# Reshaping a nanobody against a BON domain protein

The surface this nanobody covers is formed by two helical stretches and the loops that follow them, mixing hydrophobic side chains with polar and charged ones. It belongs to a BON domain-containing protein from *Micromonospora siamensis*.

Target sequence: MVMFWPFPDDHTWGGAAGVPDLGDDDARIATAVARLLATHAATRRQRLTVSAQNRVVILTGAVSDPHARRIAGTLAWQAPGVADVCNALRLPTPRQRA

Starting nanobody: QVQLQESGGGLVQAGGSLRLSCTTSGLTSSIIVMSWFRQAPGEEREFVGAIYRRVGLTDYADSVKGRFTISRDNAKNTFYLQMNSLKTEDTAVYYCAAISSDGVNLGDPYDYWGQGTQVTVSS

A model of the two together, with the target as the first chain:
Amino acid sequence: MVMFWPFPDDHTWGGAAGVPDLGDDDARIATAVARLLATHAATRRQRLTVSAQNRVVILTGAVSDPHARRIAGTLAWQAPGVADVCNALRLPTPRQRA
Amino acid sequence: QVQLQESGGGLVQAGGSLRLSCTTSGLTSSIIVMSWFRQAPGEEREFVGAIYRRVGLTDYADSVKGRFTISRDNAKNTFYLQMNSLKTEDTAVYYCAAISSDGVNLGDPYDYWGQGTQVTVSS
């Protein structure tokens, strides 16, 4: 984010040379993760929410079992440009909630 | 752009084995998933299995688990489907398909498809 000086004029944003795509990177990452989650048997029928902020993928919602949670996290790491994954998916308990 | 070409199809007796190949070319670094599908006459296209870019992650349809194995050779830009213990119900045209990291379609995540190779399993 922050920029350094002095720059000869390649960009007024010099040190932020990749910045114009940062918001697009998060959208691209979230889209790729959503598409990946649609492919695997453990995740494609789960109701998950995917978002990305500052290249951190955030997975929320409930999944049916620990295997589905683990696979969802592994799939999120498949998307190029991911800096970290926050796997906040919850598992059902014996007092199952929807 | 990515191009996919299947090969290795043919006629095989039930109980036999066959290995299909899917050769990739073009901008292959964007591929994050390679999958195999099959379609028998008069039926919808069916997922067979997938291999993901990260090591160790695969997924298979229940009908082929334990009999089919997907693998890759990155040096040759080639993915394989090893089919063992073949049954007559495995008869179909087999397609390879790829998901690109740059694709945007949420309804159909597979951006590239091969033209298919026929596998016929006789009893």
């Amino acid at each position: 984010m922050v920029m350094f000086w002095p720059f000869p004029d390649d960009h007024t944003w010099g040190g932020a040379a990749g910045v114009p795509d940062l918001g697009d990177d998060d959208a691209r990452i979230a889209t790729a993760v959503a598409r990946l989650l649609a492919t695997h048997a453990a995740t494609r029928r789960q109701r998950l929410t995917v978002s990305a902020q500052n290249r951190v993928v955030i997975l929320t919602g409930a999944v049916s079992d620990p295997h589905a949670r683990r696979i969802a996290g592994t799939l999120a790491w498949q998307a190029p440009g991911v800096a970290d994954v926050c796997n906040a998916l919850r598992l059902p308990t014996p007092r199952q909630r929807a | 752009q990515v191009q996919l070409q299947e090969s290795g199809g043919g006629l095989v007796q039930a109980g036999g084995s066959l290995r299909l190949s899917c050769t990739t070319s073009g901008l292959t670094s964007s591929i994050i998933v390679m999958s195999w599908f099959r379609q028998a006459p008069g039926e919808e296209r069916e997922f067979v299995g997938a291999i993901y870019r990260r090591v160790g992650l695969t997924d298979y349809a229940d009908s082929v688990k334990g009999r089919f194995t997907i693998s890759r050779d990155n040096a040759k830009n080639t993915f394989y489907l090893q089919m063992n213990s073949l049954k007559t119900e495995d008869t179909a045209v087999y397609y390879c398909a790829a998901i690109s990291s740059d694709g945007v379609n949420l309804g159909d995540p597979y951006d590239y498809w091969g033209q298919g190779t026929q596998v016929t399993v006789s009893s």

Residues are numbered sequentially along each chain, without an antibody numbering scheme. All structures and binding effects here are computed, not measured, and may be mistaken.

In the starting model, the binder's CDR1 loop meets target Leu36 and Pro80, CDR2 lies across target Thr39, His40, Leu75 and Gln78, and CDR3 gathers around target Arg35. Each mutant is made from, and compared with, the running best, initially this starting design.

## Y110S and D111W

Q: In CDR3, Tyr110 grazes target Thr39, and Asp111 forms a salt bridge with target Arg35. What happens when they become serine and tryptophan?

A: The mutant is a much poorer predicted binder, with no reliable pose. Losing the charge pair is a plausible cause, although the two substitutions cannot be separated.

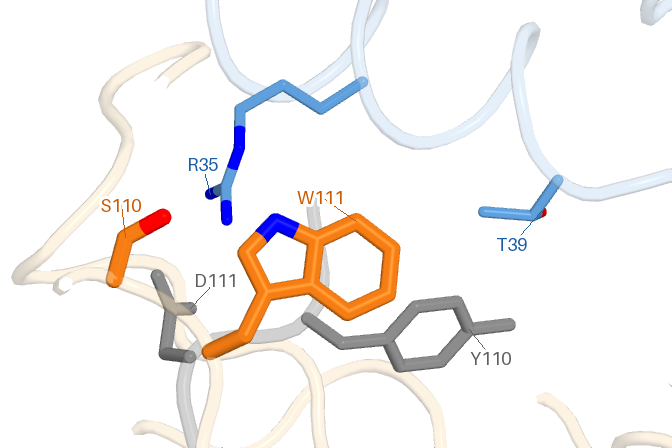
Y110S and D111W laid onto the earlier pose, with old side chains in gray, new ones in orange, and target Arg35 and Thr39 in blue. Throughout, dashed lines are the polar contacts of just the one model drawn; the description keeps to bonds found in a majority of the models.

## R53L

Q: Arg53 in CDR2 only brushes target Gln78. How does leucine fare here?

A: The predicted effect is strongly positive, and this mutant becomes the running best. Leu53 itself hardly meets the target, but binder Ile32 and Arg54 gain hydrogen bonds with target Gln78, and Arg54 settles against target Pro80. The benefit may be indirect, with a shorter, uncharged side chain letting its neighbors sit better.

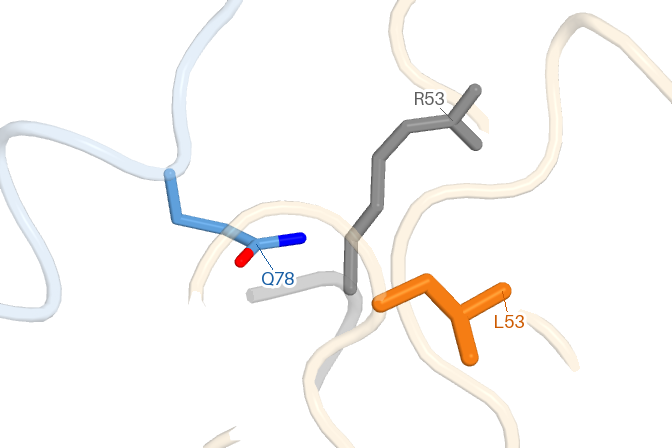
R53L beside target Gln78.

## I32Q and I99D

Q: Binder Ile32 rests on target Leu36 and hydrogen-bonds through its backbone to target Gln78, while binder Ile99 skims target Arg35 and Thr39. What do glutamine and aspartate do in their places?

A: Together they make a far poorer predicted binder. Gln32 keeps the backbone bond but leaves Leu36, and Asp99 forms a salt bridge with Arg35. Binder Tyr52 and Ser100 lose hydrogen bonds to Thr39 and Arg35, respectively, so the new charge pair apparently cannot offset the disruption around it.

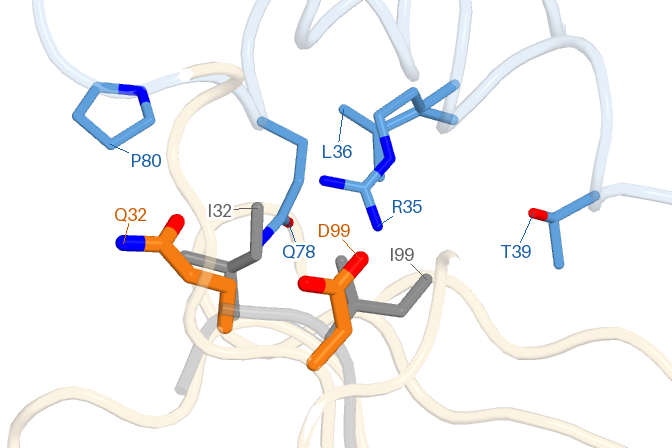
I32Q and I99D with target Arg35, Leu36, Thr39, Gln78 and Pro80.

## Y52I and Y110D

Q: Binder Tyr52 lies against target Leu36, His40 and Leu75 and hydrogen-bonds to target Thr39. Binder Tyr110 lightly touches target Arg35 and Thr39. What if they become isoleucine and aspartate?

A: The predicted effect is strongly negative, and the binder cannot be placed with confidence. Isoleucine lacks both the ring and the hydroxyl of Tyr52, a likely cost, though Y110D may contribute.

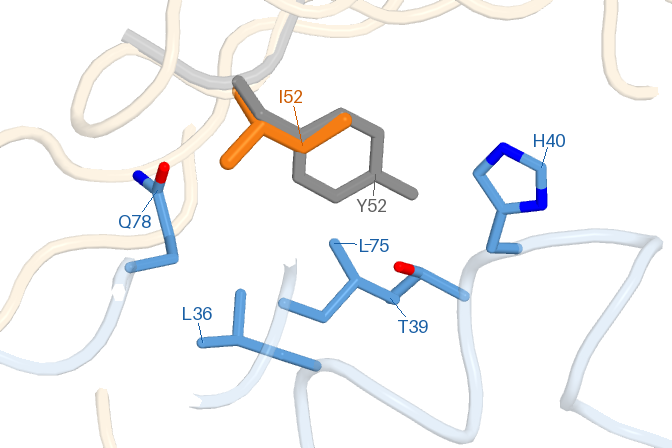
Y52I laid onto the earlier pose among target Leu36, Thr39, His40, Leu75 and Gln78.

## D108N

Q: Asp108 in CDR3 makes only glancing contact with target Arg35. Does swapping it for neutral asparagine matter?

A: Predicted binding is essentially unchanged, and the substitution is not kept. Asn108 has the same faint contact, suggesting that the charge here contributes little.

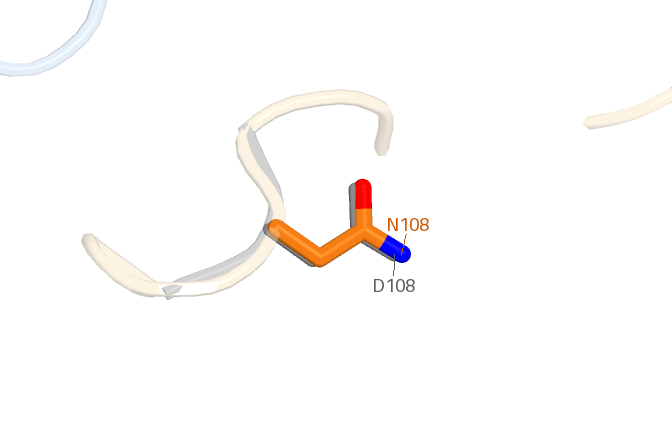
D108N, with the old binder laid onto the new pose and no target residue close enough to draw.

## L57T

Q: Leu57 in CDR2 leans on target Ile71. How does the smaller, more polar threonine compare?

A: This is a much poorer predicted binder. Thr57 finds no steady contact, and the pose shifts: binder Tyr52 gives up target Leu36 and Thr39 and meets target Ile71 and Thr74. Leucine's hydrophobic reach probably helps hold CDR2 in register.

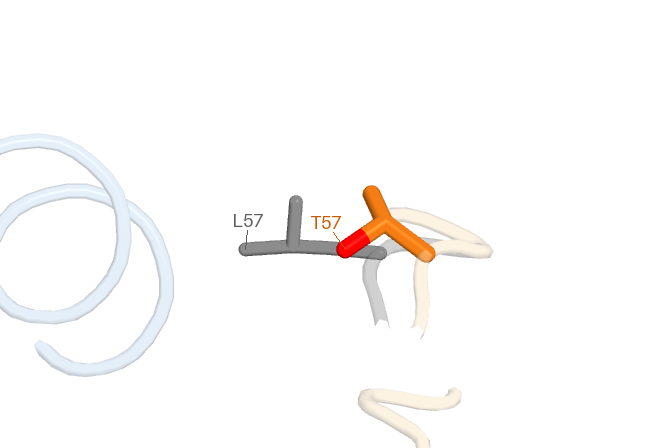
L57T, with the old binder laid onto the new pose and no target residue within drawing range.

## L57Q and S101R

Q: Binder Leu57 contacts target Ile71, and binder Ser101 sits against target Pro80. What comes of glutamine and arginine at these positions?

A: A large negative effect is predicted, and no dependable pose emerges. Glutamine may suit the hydrophobic Ile71 poorly, arginine may crowd Pro80, or both.

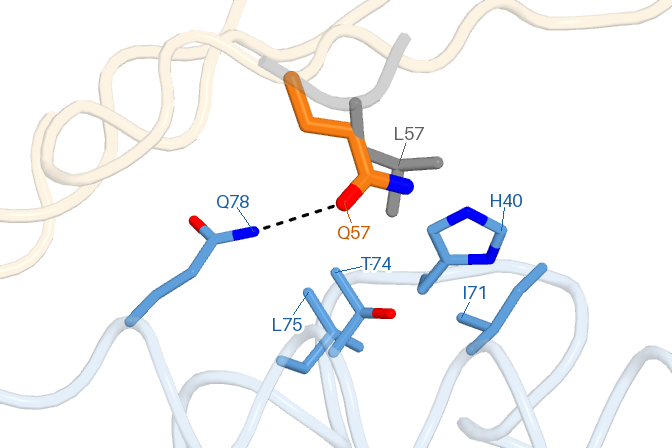
L57Q with target His40, Ile71, Thr74, Leu75 and Gln78.

## V104T

Q: Val104 in CDR3 just reaches target Thr31 and Arg35. What does threonine, similar in shape but carrying a hydroxyl, change?

A: The predicted effect is neutral, so valine stays. Thr104 makes the same light contacts. Elsewhere, binder Asp59 loses its hydrogen bond to the backbone of target Ala41, without evident cost.

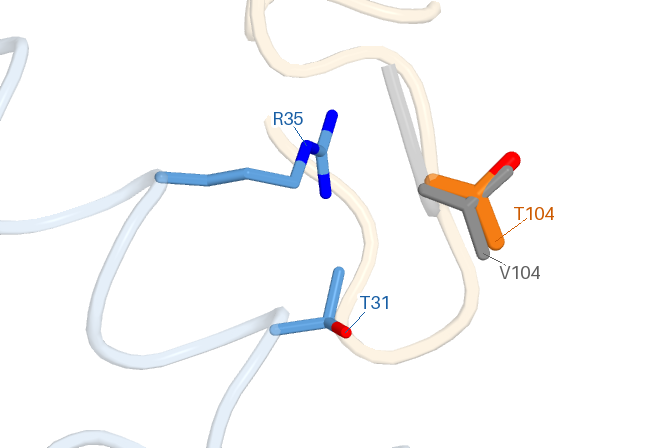
V104T near target Thr31 and Arg35, with the old binder laid onto the new pose.

## D108G

Q: Binder Asp108 sits at the fringe of target Arg35. What if glycine removes its side chain altogether?

A: The result is a poorer predicted binder. Gly108 has no stable target contact, and binder Asn105 and Leu106 lose their hold on Arg35. Since asparagine is tolerated here, added loop flexibility is a likelier explanation than lost charge.

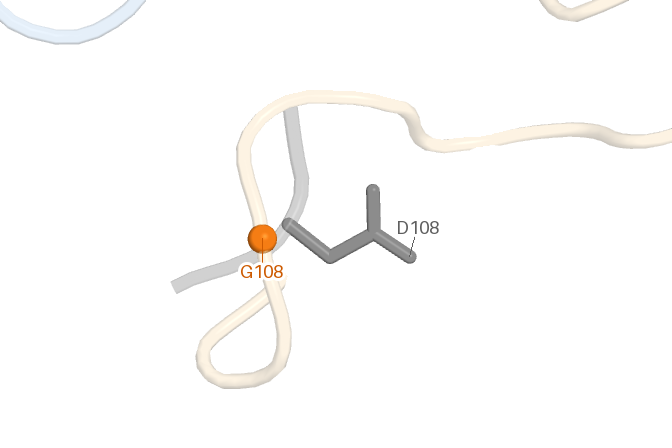
D108G, with no target residue near enough to show.

## G103Q

Q: The backbone of binder Gly103 hydrogen-bonds to target Arg35. How does the loop respond to glutamine?

A: The predicted effect is negative. The backbone bond survives, but binder Pro109 no longer rests against Arg35. Glycine may permit a loop shape that glutamine adopts less easily.

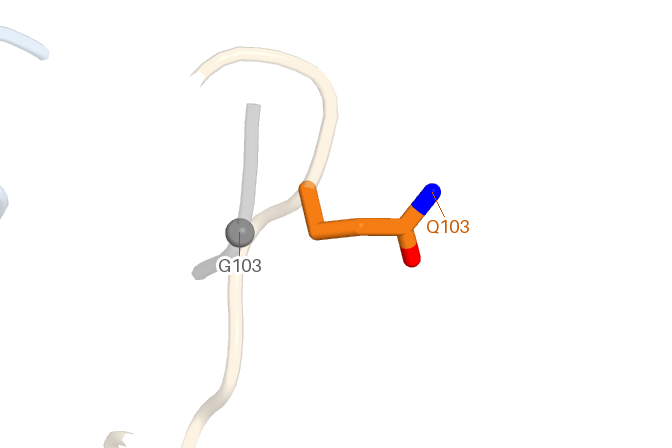
G103Q, with the old binder laid onto the new pose and no target residue close enough to appear.

## D59L

Q: Asp59 in CDR2 touches target His40 and hydrogen-bonds to the backbone of target Ala41. What does leucine do here?

A: It gives a far poorer predicted binder. Leu59 still meets His40 but cannot make the side-chain hydrogen bond, while binder Tyr52 gains contact with target Thr39. The V104T mutant loses the same bond harmlessly, so the trouble may also lie in putting a hydrophobic group at a polar spot.

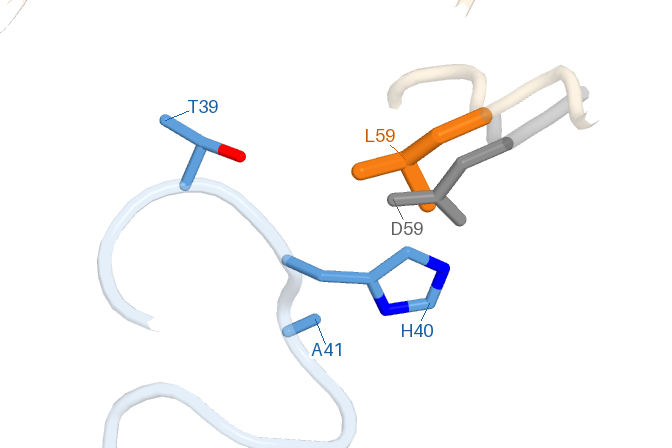
D59L with target Thr39, His40 and Ala41.

## P109Y

Q: Binder Pro109 nestles against target Arg35 and Thr39, with a backbone hydrogen bond to Arg35. What follows when it becomes tyrosine?

A: This mutant is a poorer predicted binder. Tyr109 keeps its Arg35 contacts and trades Thr39 for target Ala38, but binder Ser100 and Leu106 lose contacts with Arg35. Proline's rigid ring probably helps organize the surrounding loop.

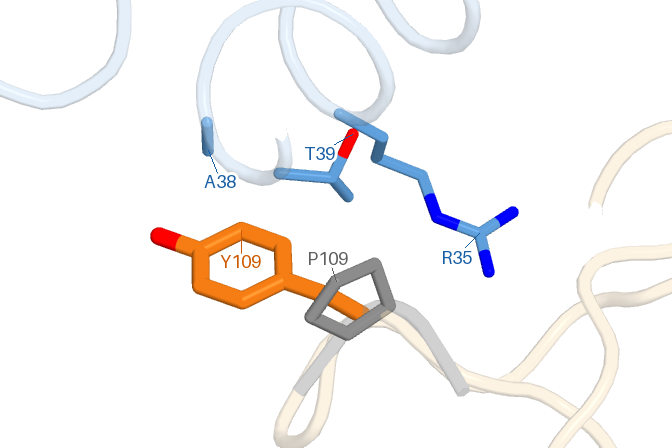
P109Y with target Arg35, Ala38 and Thr39.

## I32K

Q: Ile32 in CDR1 contacts target Leu36, and its backbone bonds to target Gln78. How does lysine fare?

A: The predicted effect is sharply negative, leaving the pose uncertain. A long, positively charged side chain may fit badly beside Leu36, on a surface that already carries target Arg35.

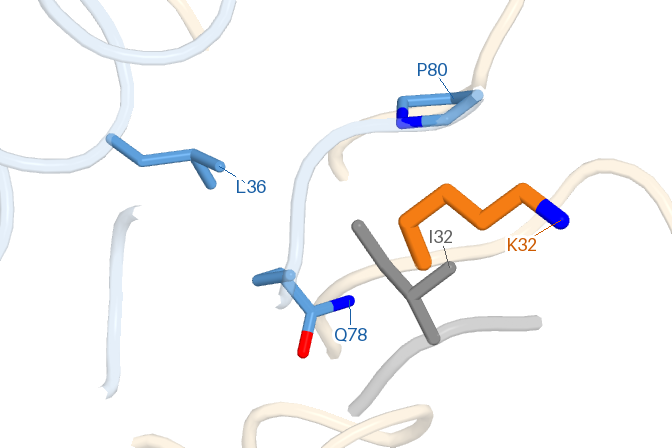
I32K with target Leu36, Gln78 and Pro80.

## V33A

Q: Val33 in CDR1 has only marginal contact with target Leu36 and Gln78. What does trimming it to alanine do?

A: The mutant is a better predicted binder and becomes the running best, carrying R53L with it. Ala33 merely grazes Leu36, but binder Ile99 now lies against that leucine. Binder Ile32 and Arg54 each lose a hydrogen bond with Gln78, and Arg54 leaves target Pro80. The smaller residue may allow closer hydrophobic packing that outweighs these losses.

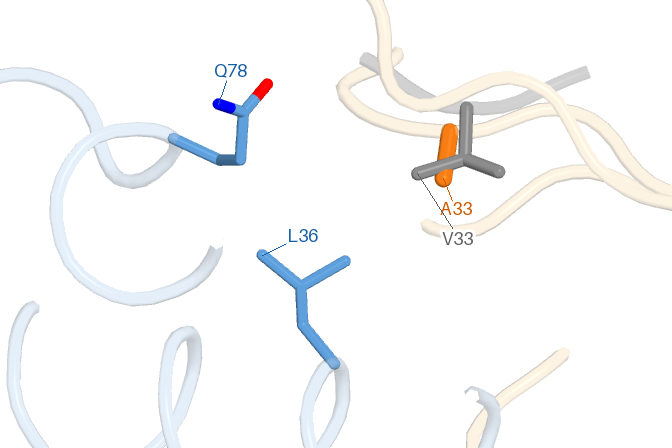
V33A with target Leu36 and Gln78.

## V104T alongside V33A

Q: Binder Val104 still skims target Thr31 and Arg35. Does threonine behave differently in the new running best?

A: Again, predicted binding hardly moves, and valine is retained. Thr104 touches the same residues just as lightly, consistent with a peripheral position.

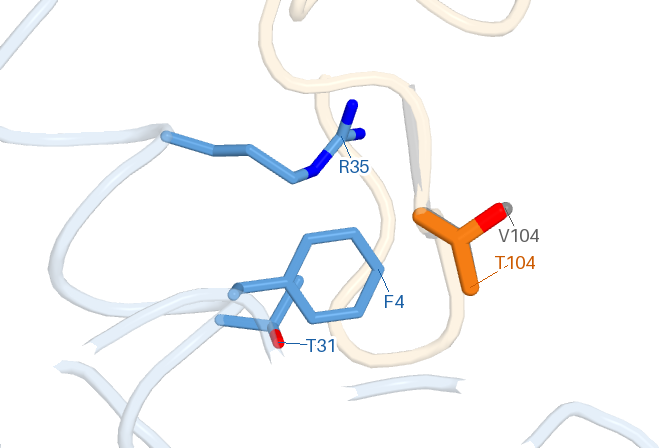
V104T with target Phe4, Thr31 and Arg35, the old binder laid onto the new pose.

## I32D and N105D

Q: Binder Ile32 now rests on target Leu36 and Pro80, and the backbone of binder Asn105 hydrogen-bonds to target Arg35. What if both become aspartate?

A: The predicted effect is positive, and both substitutions join the running best. Asp32 contacts Leu36 and target Gln78, regaining the backbone bond to the latter, while Asp105 keeps its bond to Arg35. In CDR2, Arg54 recovers its bond to the Gln78 backbone, Val55 meets target Trp77, and Leu57 meets target His40. Negative charge may complement the region around Arg35, but neither substitution can be credited alone.

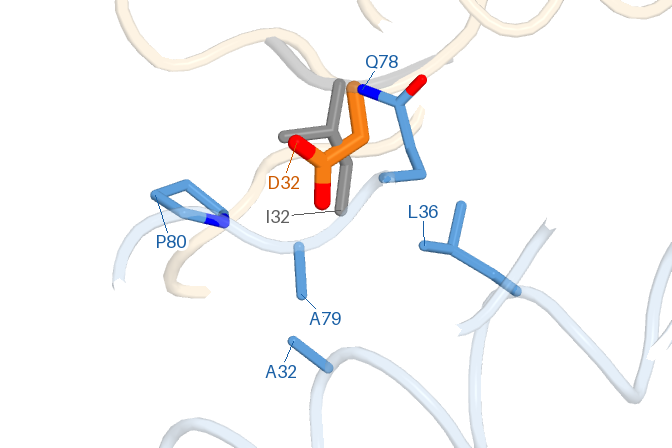
I32D with target Ala32, Leu36, Gln78, Ala79 and Pro80.

## I99F and P109W

Q: Binder Ile99 sits against target Leu36 and Thr39, while binder Pro109 touches Thr39 and both contacts and bonds to target Arg35. How do phenylalanine and tryptophan compare?

A: They yield a much poorer predicted binder with no trustworthy pose. The large rings may overcrowd this helix face, and losing proline could also unsettle CDR3.

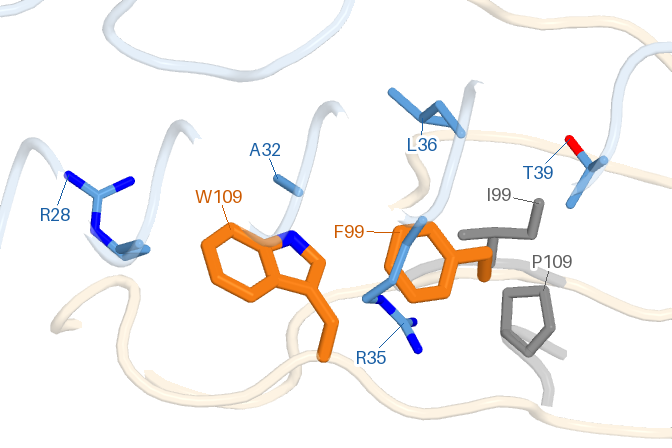
I99F and P109W laid onto the earlier pose, with target Arg28, Ala32, Arg35, Leu36 and Thr39.

## V104A

Q: Binder Val104 brushes target Thr31 and Arg35. Does shortening it to alanine matter?

A: No appreciable change is predicted, and the running best stands. Ala104 keeps both faint contacts, so this side chain seems to contribute little.

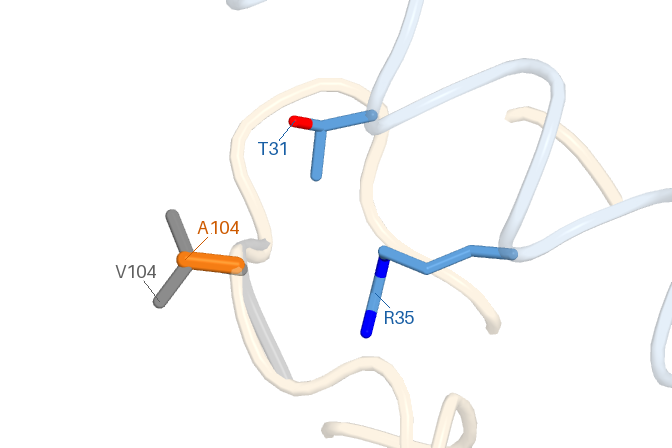
V104A beside target Thr31 and Arg35.

## R54H and S101Y

Q: Binder Arg54 lies along target Gln78 and hydrogen-bonds with it, and binder Ser101 touches target Pro80. What do histidine and tyrosine bring?

A: The pair has a negative predicted effect. His54 preserves the Gln78 interactions and adds a bond to the backbone of target Trp77, while Tyr101 stays on Pro80. These contacts do not explain the decline.

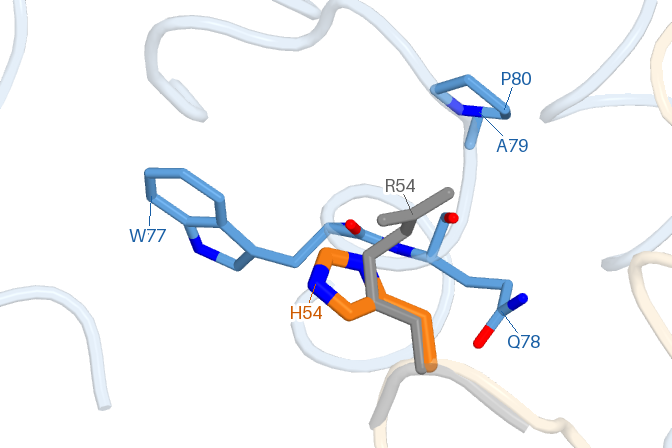
R54H with target Trp77, Gln78, Ala79 and Pro80.

## The overall best: I32D, V33A, R53L and N105D

With these four substitutions, the nanobody is a far better predicted binder than the starting design, and its interface is modelled with confidence.

Final sequence: QVQLQESGGGLVQAGGSLRLSCTTSGLTSSIDAMSWFRQAPGEEREFVGAIYLRVGLTDYADSVKGRFTISRDNAKNTFYLQMNSLKTEDTAVYYCAAISSDGVDLGDPYDYWGQGTQVTVSS

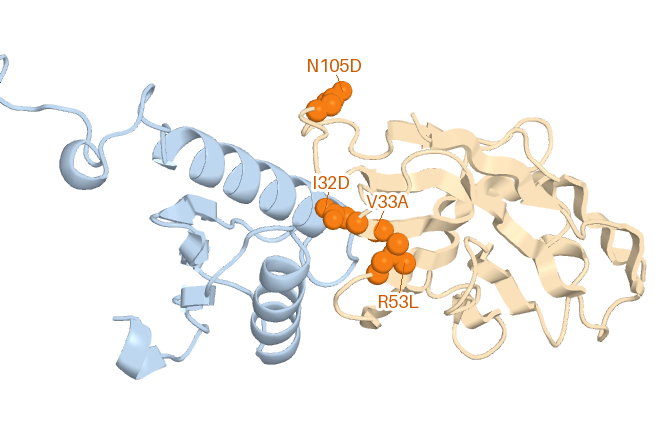
The whole final complex, with the target in pale blue, the binder in pale orange, and side chains that differ from the start as orange spheres.

## What this target wants from a binder

The predictions favor a well-shaped CDR3 around target Arg35, with a salt bridge from binder Asp111 and backbone hydrogen bonds from Ser100, Gly103, Asp105 and Pro109. They prefer glycine at binder position 103, proline at 109, and aspartate or asparagine over glycine at 108. Position 104 accepts valine, threonine or alanine.

Across target Leu36, Thr39, His40, Ile71 and Leu75, they favor the binder's aromatic Tyr52 and aliphatic Leu57 and Ile99, with polar Asp59 at the edge. The evidence for Tyr52, Ile99 and Asp111 comes only from contacts and paired substitutions.

Near target Gln78, the favored binder offers backbone hydrogen bonds from positions 32 and 53 to 55, with leucine at 53, a small alanine at 33, and aspartate at 32 (tested only with N105D). The predictions argue against lysine at 32, polar replacements at 57, leucine at 59, and bulky aromatics at 109.